Interviewer: A tyrosine sits one residue from the end of our target, the 8-oxo-dGTP diphosphatase from Francisellaceae. The binder is a nanobody, and numbering runs sequentially along each chain.

The target is: MKKINAAIGIILDDKSSKVYITLRQKHQTYSNYWEFPGGKVEKDETFVECIKRELYEEVGILAKSINNFFKKKYVNRDGVEVSLEFFIIDKFENKPYPKENQQLELVEISELKKYKFLPASLEIIDRLQVVYS

The starting nanobody is: QVQLAESGGGLVQAGGSLRLSCAASGRTFSTPGMGWFRQAPGKERDFVAGINWSGDRIYYADSVKGRFTITRDNYKNTLYLQMDSLKPEDTAVYYCKGLFKRPGSGSKFDVWGQGTLVTVSS

Predicted structure:
Amino acid sequence: MKKINAAIGIILDDKSSKVYITLRQKHQTYSNYWEFPGGKVEKDETFVECIKRELYEEVGILAKSINNFFKKKYVNRDGVEVSLEFFIIDKFENKPYPKENQQLELVEISELKKYKFLPASLEIIDRLQVVYS
Amino acid sequence: QVQLAESGGGLVQAGGSLRLSCAASGRTFSTPGMGWFRQAPGKERDFVAGINWSGDRIYYADSVKGRFTITRDNYKNTLYLQMDSLKPEDTAVYYCKGLFKRPGSGSKFDVWGQGTLVTVSS
Repeated sequence: MKKINAAIGIILDDKSSKVYITLRQKHQTYSNYWEFPGGKVEKDETFVECIKRELYEEVGILAKSINNFFKKKYVNRDGVEVSLEFFIIDKFENKPYPKENQQLELVEISELKKYKFLPASLEIIDRLQVVYS
Repeated sequence: QVQLAESGGGLVQAGGSLRLSCAASGRTFSTPGMGWFRQAPGKERDFVAGINWSGDRIYYADSVKGRFTITRDNYKNTLYLQMDSLKPEDTAVYYCKGLFKRPGSGSKFDVWGQGTLVTVSS
């Protein structure tokens, strides 16, 4: 069975009340849906190493405090086993900016359901709102 | 200003139970969601359990589901974690966390407790 491992970063502001989200671009699947930054774990890379690398590449931050918040595993429609790890990043250096020319917004965690998110993100949003809202 | 204080940690044998408490003190406010996190030596801090103010939305990490129970008493401003069927891998410093509002301004701020050590011996 083929496997995909991915790390997702929930980047909080200094008060832990707002979170950074990105808008998928027109050429991508699910264009105009919001998501959290992240990406696939590479060969010989841990989930933690992956999220540090992906956040630097996508939004230019150096993650300093990384909290494993939620893990999810499922089999997608192509029969691929997908393992996701969601990390809360509540301390980092540099100011986030859209290094990949994506739309980047800092939004209230309590207001996340106003945004059209990828279906896979809905469970993490519910969990985040319980603890951070 | 708000402070969180954890208590109830200690040394316990595998299969045993502990009840952690987290008391909120100081002048405030509001209806925060709250949670428990834990950190084992050399590891990142992990989510354990979370509860909203009304208590009707509760989440657990898969590793503790069925063994741990989060509750809150909003009259005493106290969060609890009942830990049953403890395992050596539950050994960690346990932290409580809440998002509170300042009186007057209403600005939000995150509060963490100091942590309480739980050691589960085999």

What are we judging it by?

Designer: Every structure and every effect on binding here is computed, not measured. At the start, the prediction cannot place the nanobody on the target with confidence.

Interviewer: The first trial is Lys108Leu, in the binder's CDR3. What happens?

Designer: It comes out behind in the prediction. A positive charge gives way to a hydrophobic side chain, but neither version docks reliably, so contacts cannot explain the result.

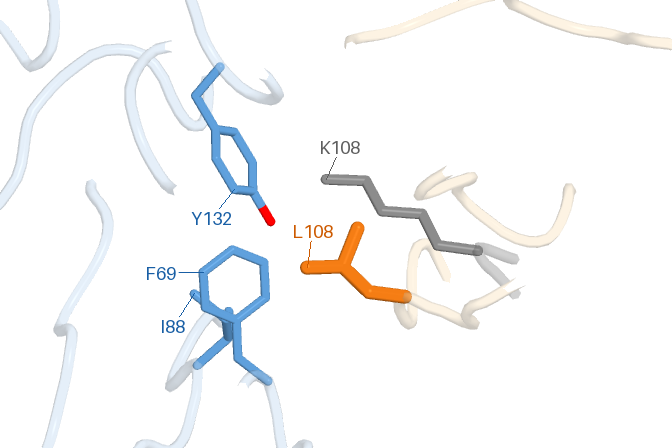
Lys108Leu is overlaid near target Phe69, Ile88 and Tyr132, with the old side chain gray, the new one orange and target residues blue. Here and below, any dashes link polar atoms that lie close in one sampled model; a bond that most other predictions lack is treated as absent in the text.

Interviewer: What about Gly33Glu in CDR1, with Lys97Ala and Asp110Gly in CDR3?

Designer: Predicted affinity decreases. All three alter charge, but the placement remains uncertain and none can be blamed alone.

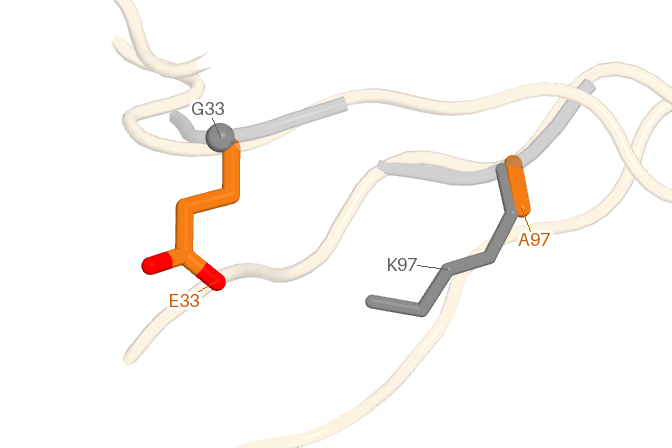
Gly33Glu and Lys97Ala are overlaid, with no target residue near enough to draw.

Interviewer: And Met34Phe in CDR1, with Leu99Asp and Lys108Thr in CDR3?

Designer: The predicted effect is negative. Again there is no dependable interface to interpret, and the starting sequence remains the working design.

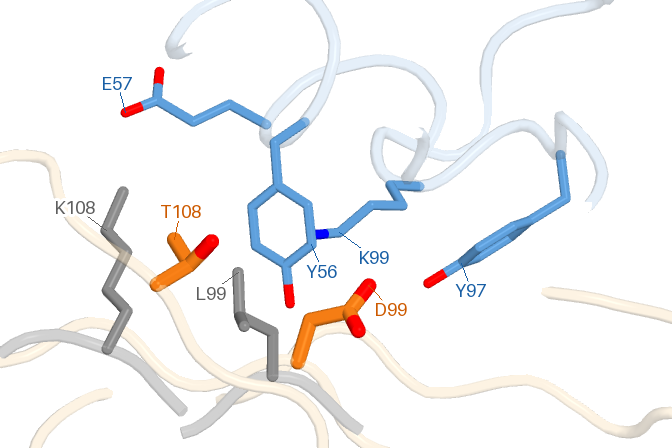
Lys108Thr and Leu99Asp are overlaid near target Tyr56, Glu57, Tyr97 and Lys99.

Interviewer: How does Tyr59Phe, in CDR2, fare?

Designer: It comes out ahead in the prediction and becomes the working design. The nanobody now has a credible position, with its Phe59 against Asp126, Arg127 and Val130 on the target's last helix. A ring plausibly suits the valine and the carbon portions of the charged side chains. With no reliable earlier pose, it is unclear why removing the hydroxyl helps.

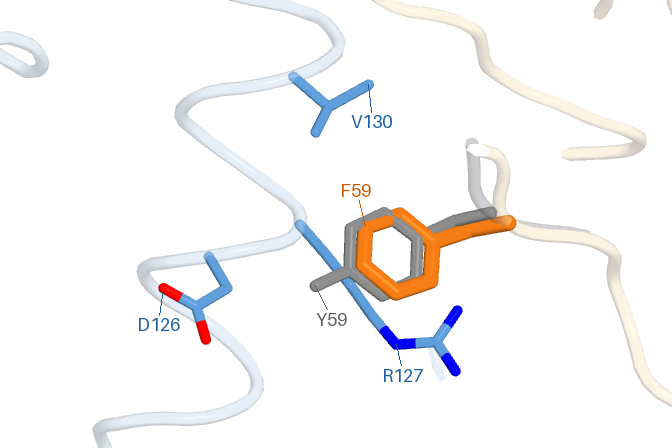
Tyr59Phe is shown beside target Asp126, Arg127 and Val130.

Interviewer: What does Lys108Ser do?

Designer: Predicted affinity decreases sharply. Binder Lys108 rests against target Ser17 and forms a salt bridge with target Glu108. Serine has neither that reach nor that charge, which may be why the docking becomes uncertain.

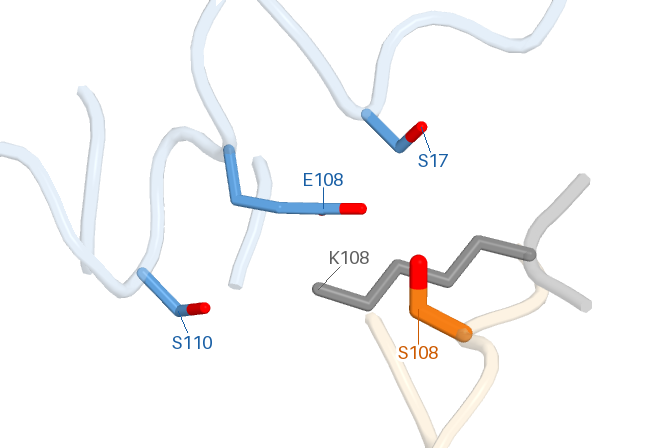
Lys108Ser is shown with target Ser17, Glu108 and Ser110.

Interviewer: And Lys108Leu, now with Phe59 present?

Designer: It is expected to be a much weaker binder. Leucine offers hydrocarbon for packing but cannot form the salt bridge, and no convincing pose emerges. Together with serine, this suggests that lysine's long, charged side chain matters.

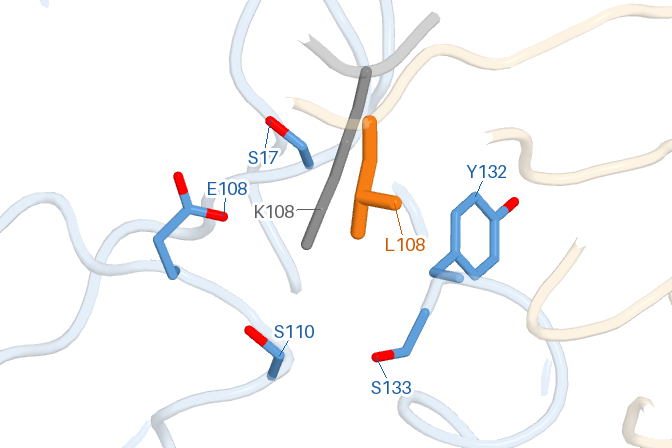
Lys108Leu is overlaid near target Ser17, Glu108, Ser110, Tyr132 and Ser133.

Interviewer: What comes of Gly33Tyr?

Designer: Predicted affinity is about level, so glycine stays. Binder Gly33 makes a backbone-to-backbone hydrogen bond with target Ser133, whereas tyrosine leans on target Val130 and Val131, and the nanobody shifts.

Binder Asp46 gains a salt bridge to target Lys71, binder Leu99 meets target Val131, and binder Lys108 hydrogen-bonds to the backbone of target Tyr132. In exchange, binder Phe37 leaves target Phe69, and binder Arg45 and Phe47 lose their backbone hydrogen bonds to target Asn68. The gains and losses appear to cancel.

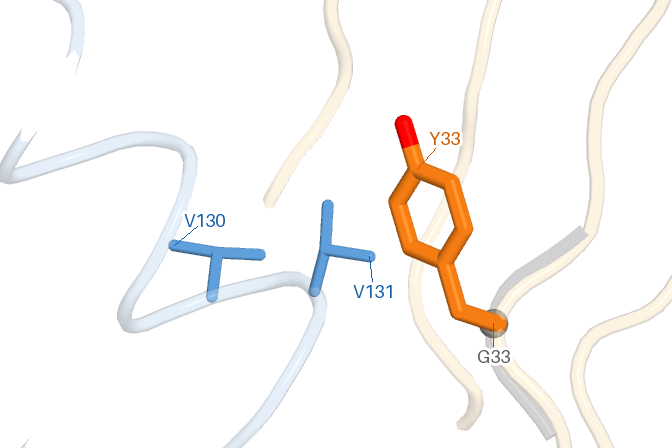
Gly33Tyr is overlaid beside target Val130 and Val131.

Interviewer: How about Asn52Asp, in CDR2?

Designer: It is predicted to impair binding severely. Binder Asn52 only grazes target Val130, yet with aspartate the nanobody has no reliable placement. The shapes are similar, so the cost may come from putting a charge beside a hydrophobic surface.

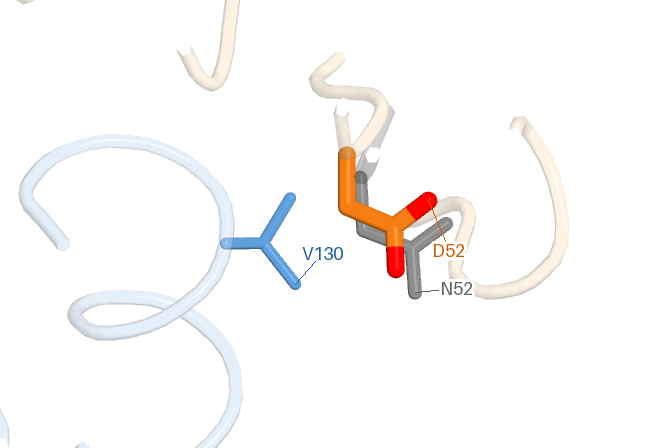
Asn52Asp is shown next to target Val130.

Interviewer: What happens with Phe59Trp?

Designer: It comes out far behind in the prediction. Phenylalanine fits against target Asp126, Arg127 and Val130, while tryptophan leaves the docking in doubt. Its double ring may be too bulky here.

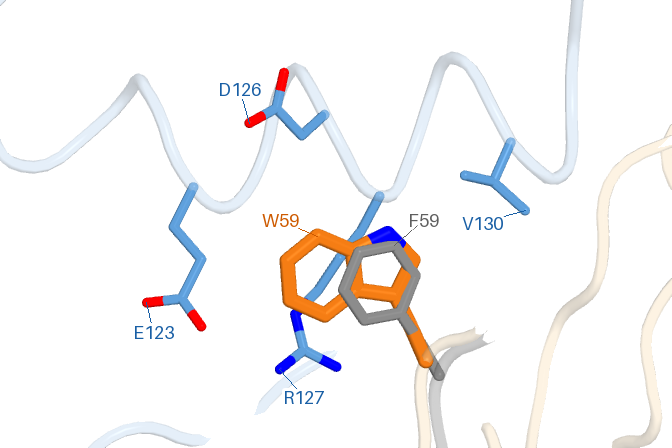
Phe59Trp is shown with target Glu123, Asp126, Arg127 and Val130.

Interviewer: And Leu99Ser, in CDR3?

Designer: Predicted affinity increases greatly, and the mutation joins the working design. Leucine lies against target Tyr132 and Ser133. Serine keeps the Tyr132 contact and adds a hydrogen bond to the backbone of target Val131, while binder Glu44 gains contact with target Ile66. A small polar residue may suit the exposed backbone at the target's tail.

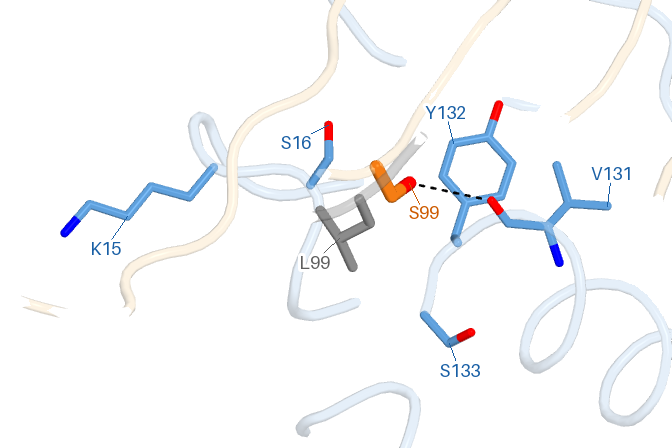
Leu99Ser is shown among target Lys15, Ser16, Val131, Tyr132 and Ser133.

Interviewer: Phe59Tyr restores the starting residue. What follows?

Designer: The predicted effect is roughly neutral, and Phe59 stays. Both rings contact target Asp126, Arg127 and Val130. With Ser99 in the binder, the hydroxyl seems to matter little, so the earlier preference apparently depends on context.

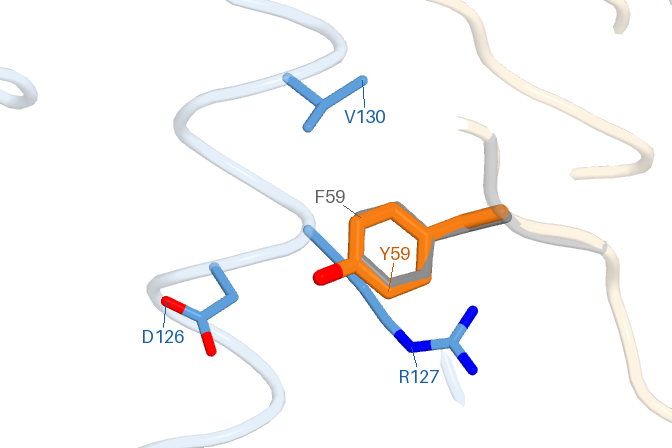
Phe59Tyr is shown against target Asp126, Arg127 and Val130.

Interviewer: What about Asn52Arg?

Designer: That is expected to be a weaker binder. Like asparagine, arginine just brushes target Val130, but binder Gly33 loses its backbone hydrogen bond to target Ser133. Binder Arg57 is no longer close to the like-charged target Lys113, though that relief seems insufficient. Neither charge tried at position 52 appears welcome.

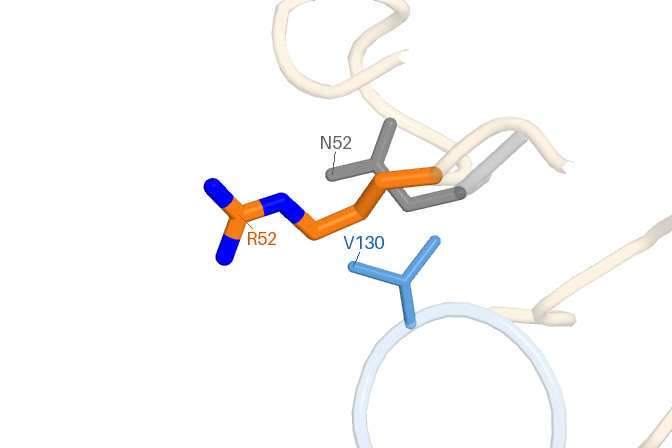
Asn52Arg is shown beside target Val130.

Interviewer: And its CDR2 neighbour, Ile51Val?

Designer: Predicted affinity is essentially unchanged, and isoleucine is retained. Both residues have only marginal contact with target Val130, so trimming a carbon probably changes little.

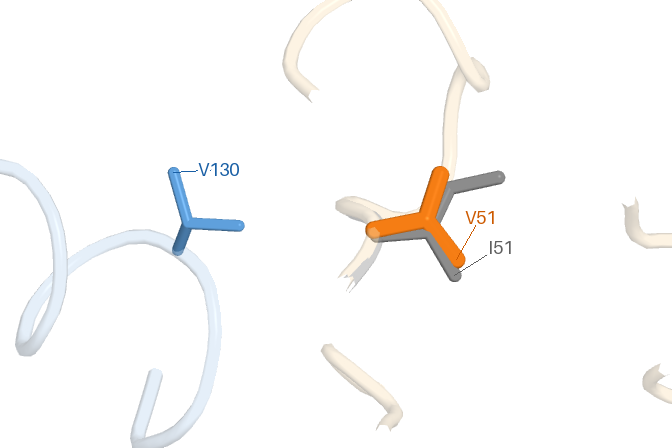
Ile51Val is shown near target Val130.

Interviewer: What happens when Pro32Tyr in CDR1, Phe59Tyr in CDR2 and Arg102Lys in CDR3 come together?

Designer: The combination is predicted to improve binding, and all three enter the working design. Binder Tyr32 settles against target Ser133, which proline hardly reaches. Tyr59 keeps the same helix contacts, and neither residue at binder position 102 engages the target consistently.

Meanwhile, binder Glu44 leaves target Ile66, and binder Ser99 loses its contacts with target Val131 and Tyr132, so that serine's hydrogen bond seems dispensable here. The new Tyr32 packing may contribute, but no trial isolates it.

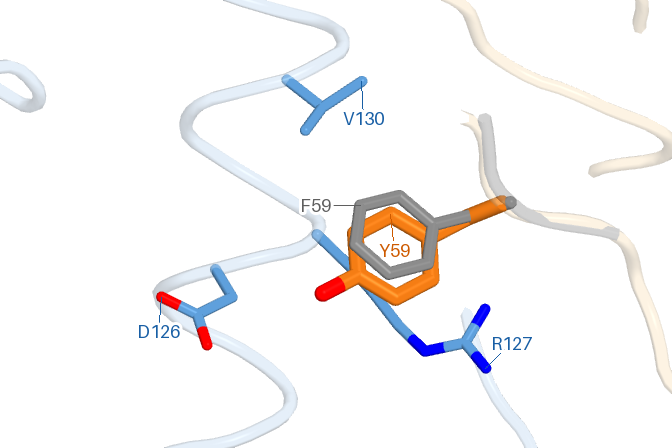
Phe59Tyr is shown with target Asp126, Arg127 and Val130.

Interviewer: How does Gly33Thr fare?

Designer: The predicted effect is strongly negative. Glycine's backbone bonds to target Ser133, whereas threonine yields no trustworthy pose. Size alone cannot explain this, since tyrosine is tolerated earlier with a shift. Threonine's branching next to the backbone may be the difficulty.

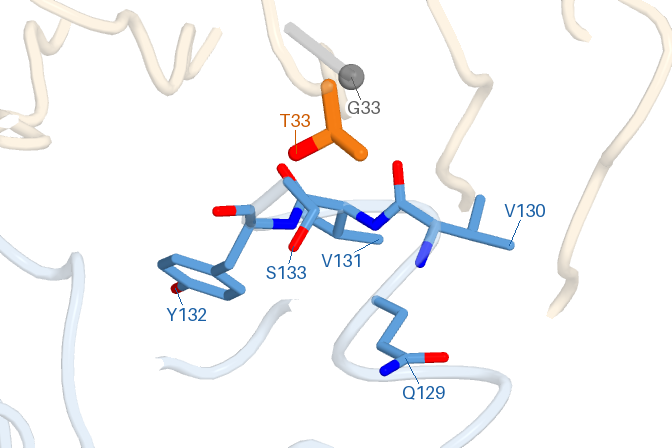
Gly33Thr is overlaid near target Gln129, Val130, Val131, Tyr132 and Ser133.

Interviewer: And Tyr59Ile?

Designer: It comes out about even in the prediction, so Tyr59 stays. Isoleucine keeps contact with target Arg127 and Val130 but not Asp126, which also loses its salt bridge to binder Arg57. An aromatic ring therefore seems optional.

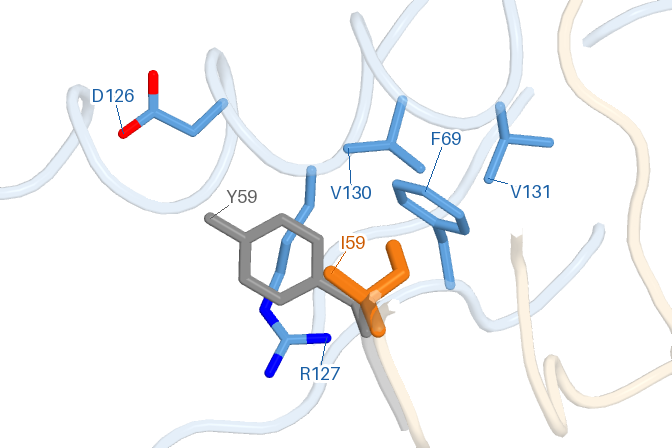
Tyr59Ile is shown with target Phe69, Asp126, Arg127, Val130 and Val131.

Interviewer: Which design is best overall?

Designer: The one carrying Pro32Tyr, Leu99Ser and Arg102Lys, with position 59 back to tyrosine. It has a confidently modelled interface and is expected to be a much stronger binder than the start.

Its sequence is: QVQLAESGGGLVQAGGSLRLSCAASGRTFSTYGMGWFRQAPGKERDFVAGINWSGDRIYYADSVKGRFTITRDNYKNTLYLQMDSLKPEDTAVYYCKGSFKKPGSGSKFDVWGQGTLVTVSS

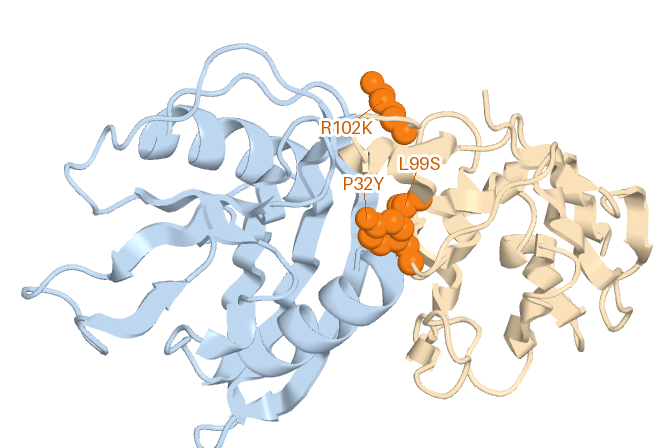
The whole complex shows the target in pale blue and the binder in pale orange, with side chains that differ from the start as orange spheres.

Interviewer: So what does this target want from a binder?

Designer: The predictions favor a binder that grips the last helix and tail while its framework lies along a nearby strand. Binder Arg45 and Phe47 pair backbones with target Asn68, and binder Phe37 and Phe47 cover target Phe69, although no trial mutates these framework residues. Binder Arg57 pairs with target Asp126, and binder Lys97 bonds to the backbone of target Val131.

Among the binder positions tested, the predictions favor lysine at 108, which ends up against target Ser16 and Ser17 and hydrogen-bonded to the backbones of target Ser16 and Tyr132. Near the tail, they favor glycine at 33 and a small polar serine at 99, with tyrosine at 32 supported only as part of a combination. Against target Val130, they favor neutral asparagine at 52 and tyrosine, phenylalanine or isoleucine at 59. They disfavor tryptophan at 59, either charge at 52, threonine at 33, and shorter, uncharged replacements for the binder's Lys108.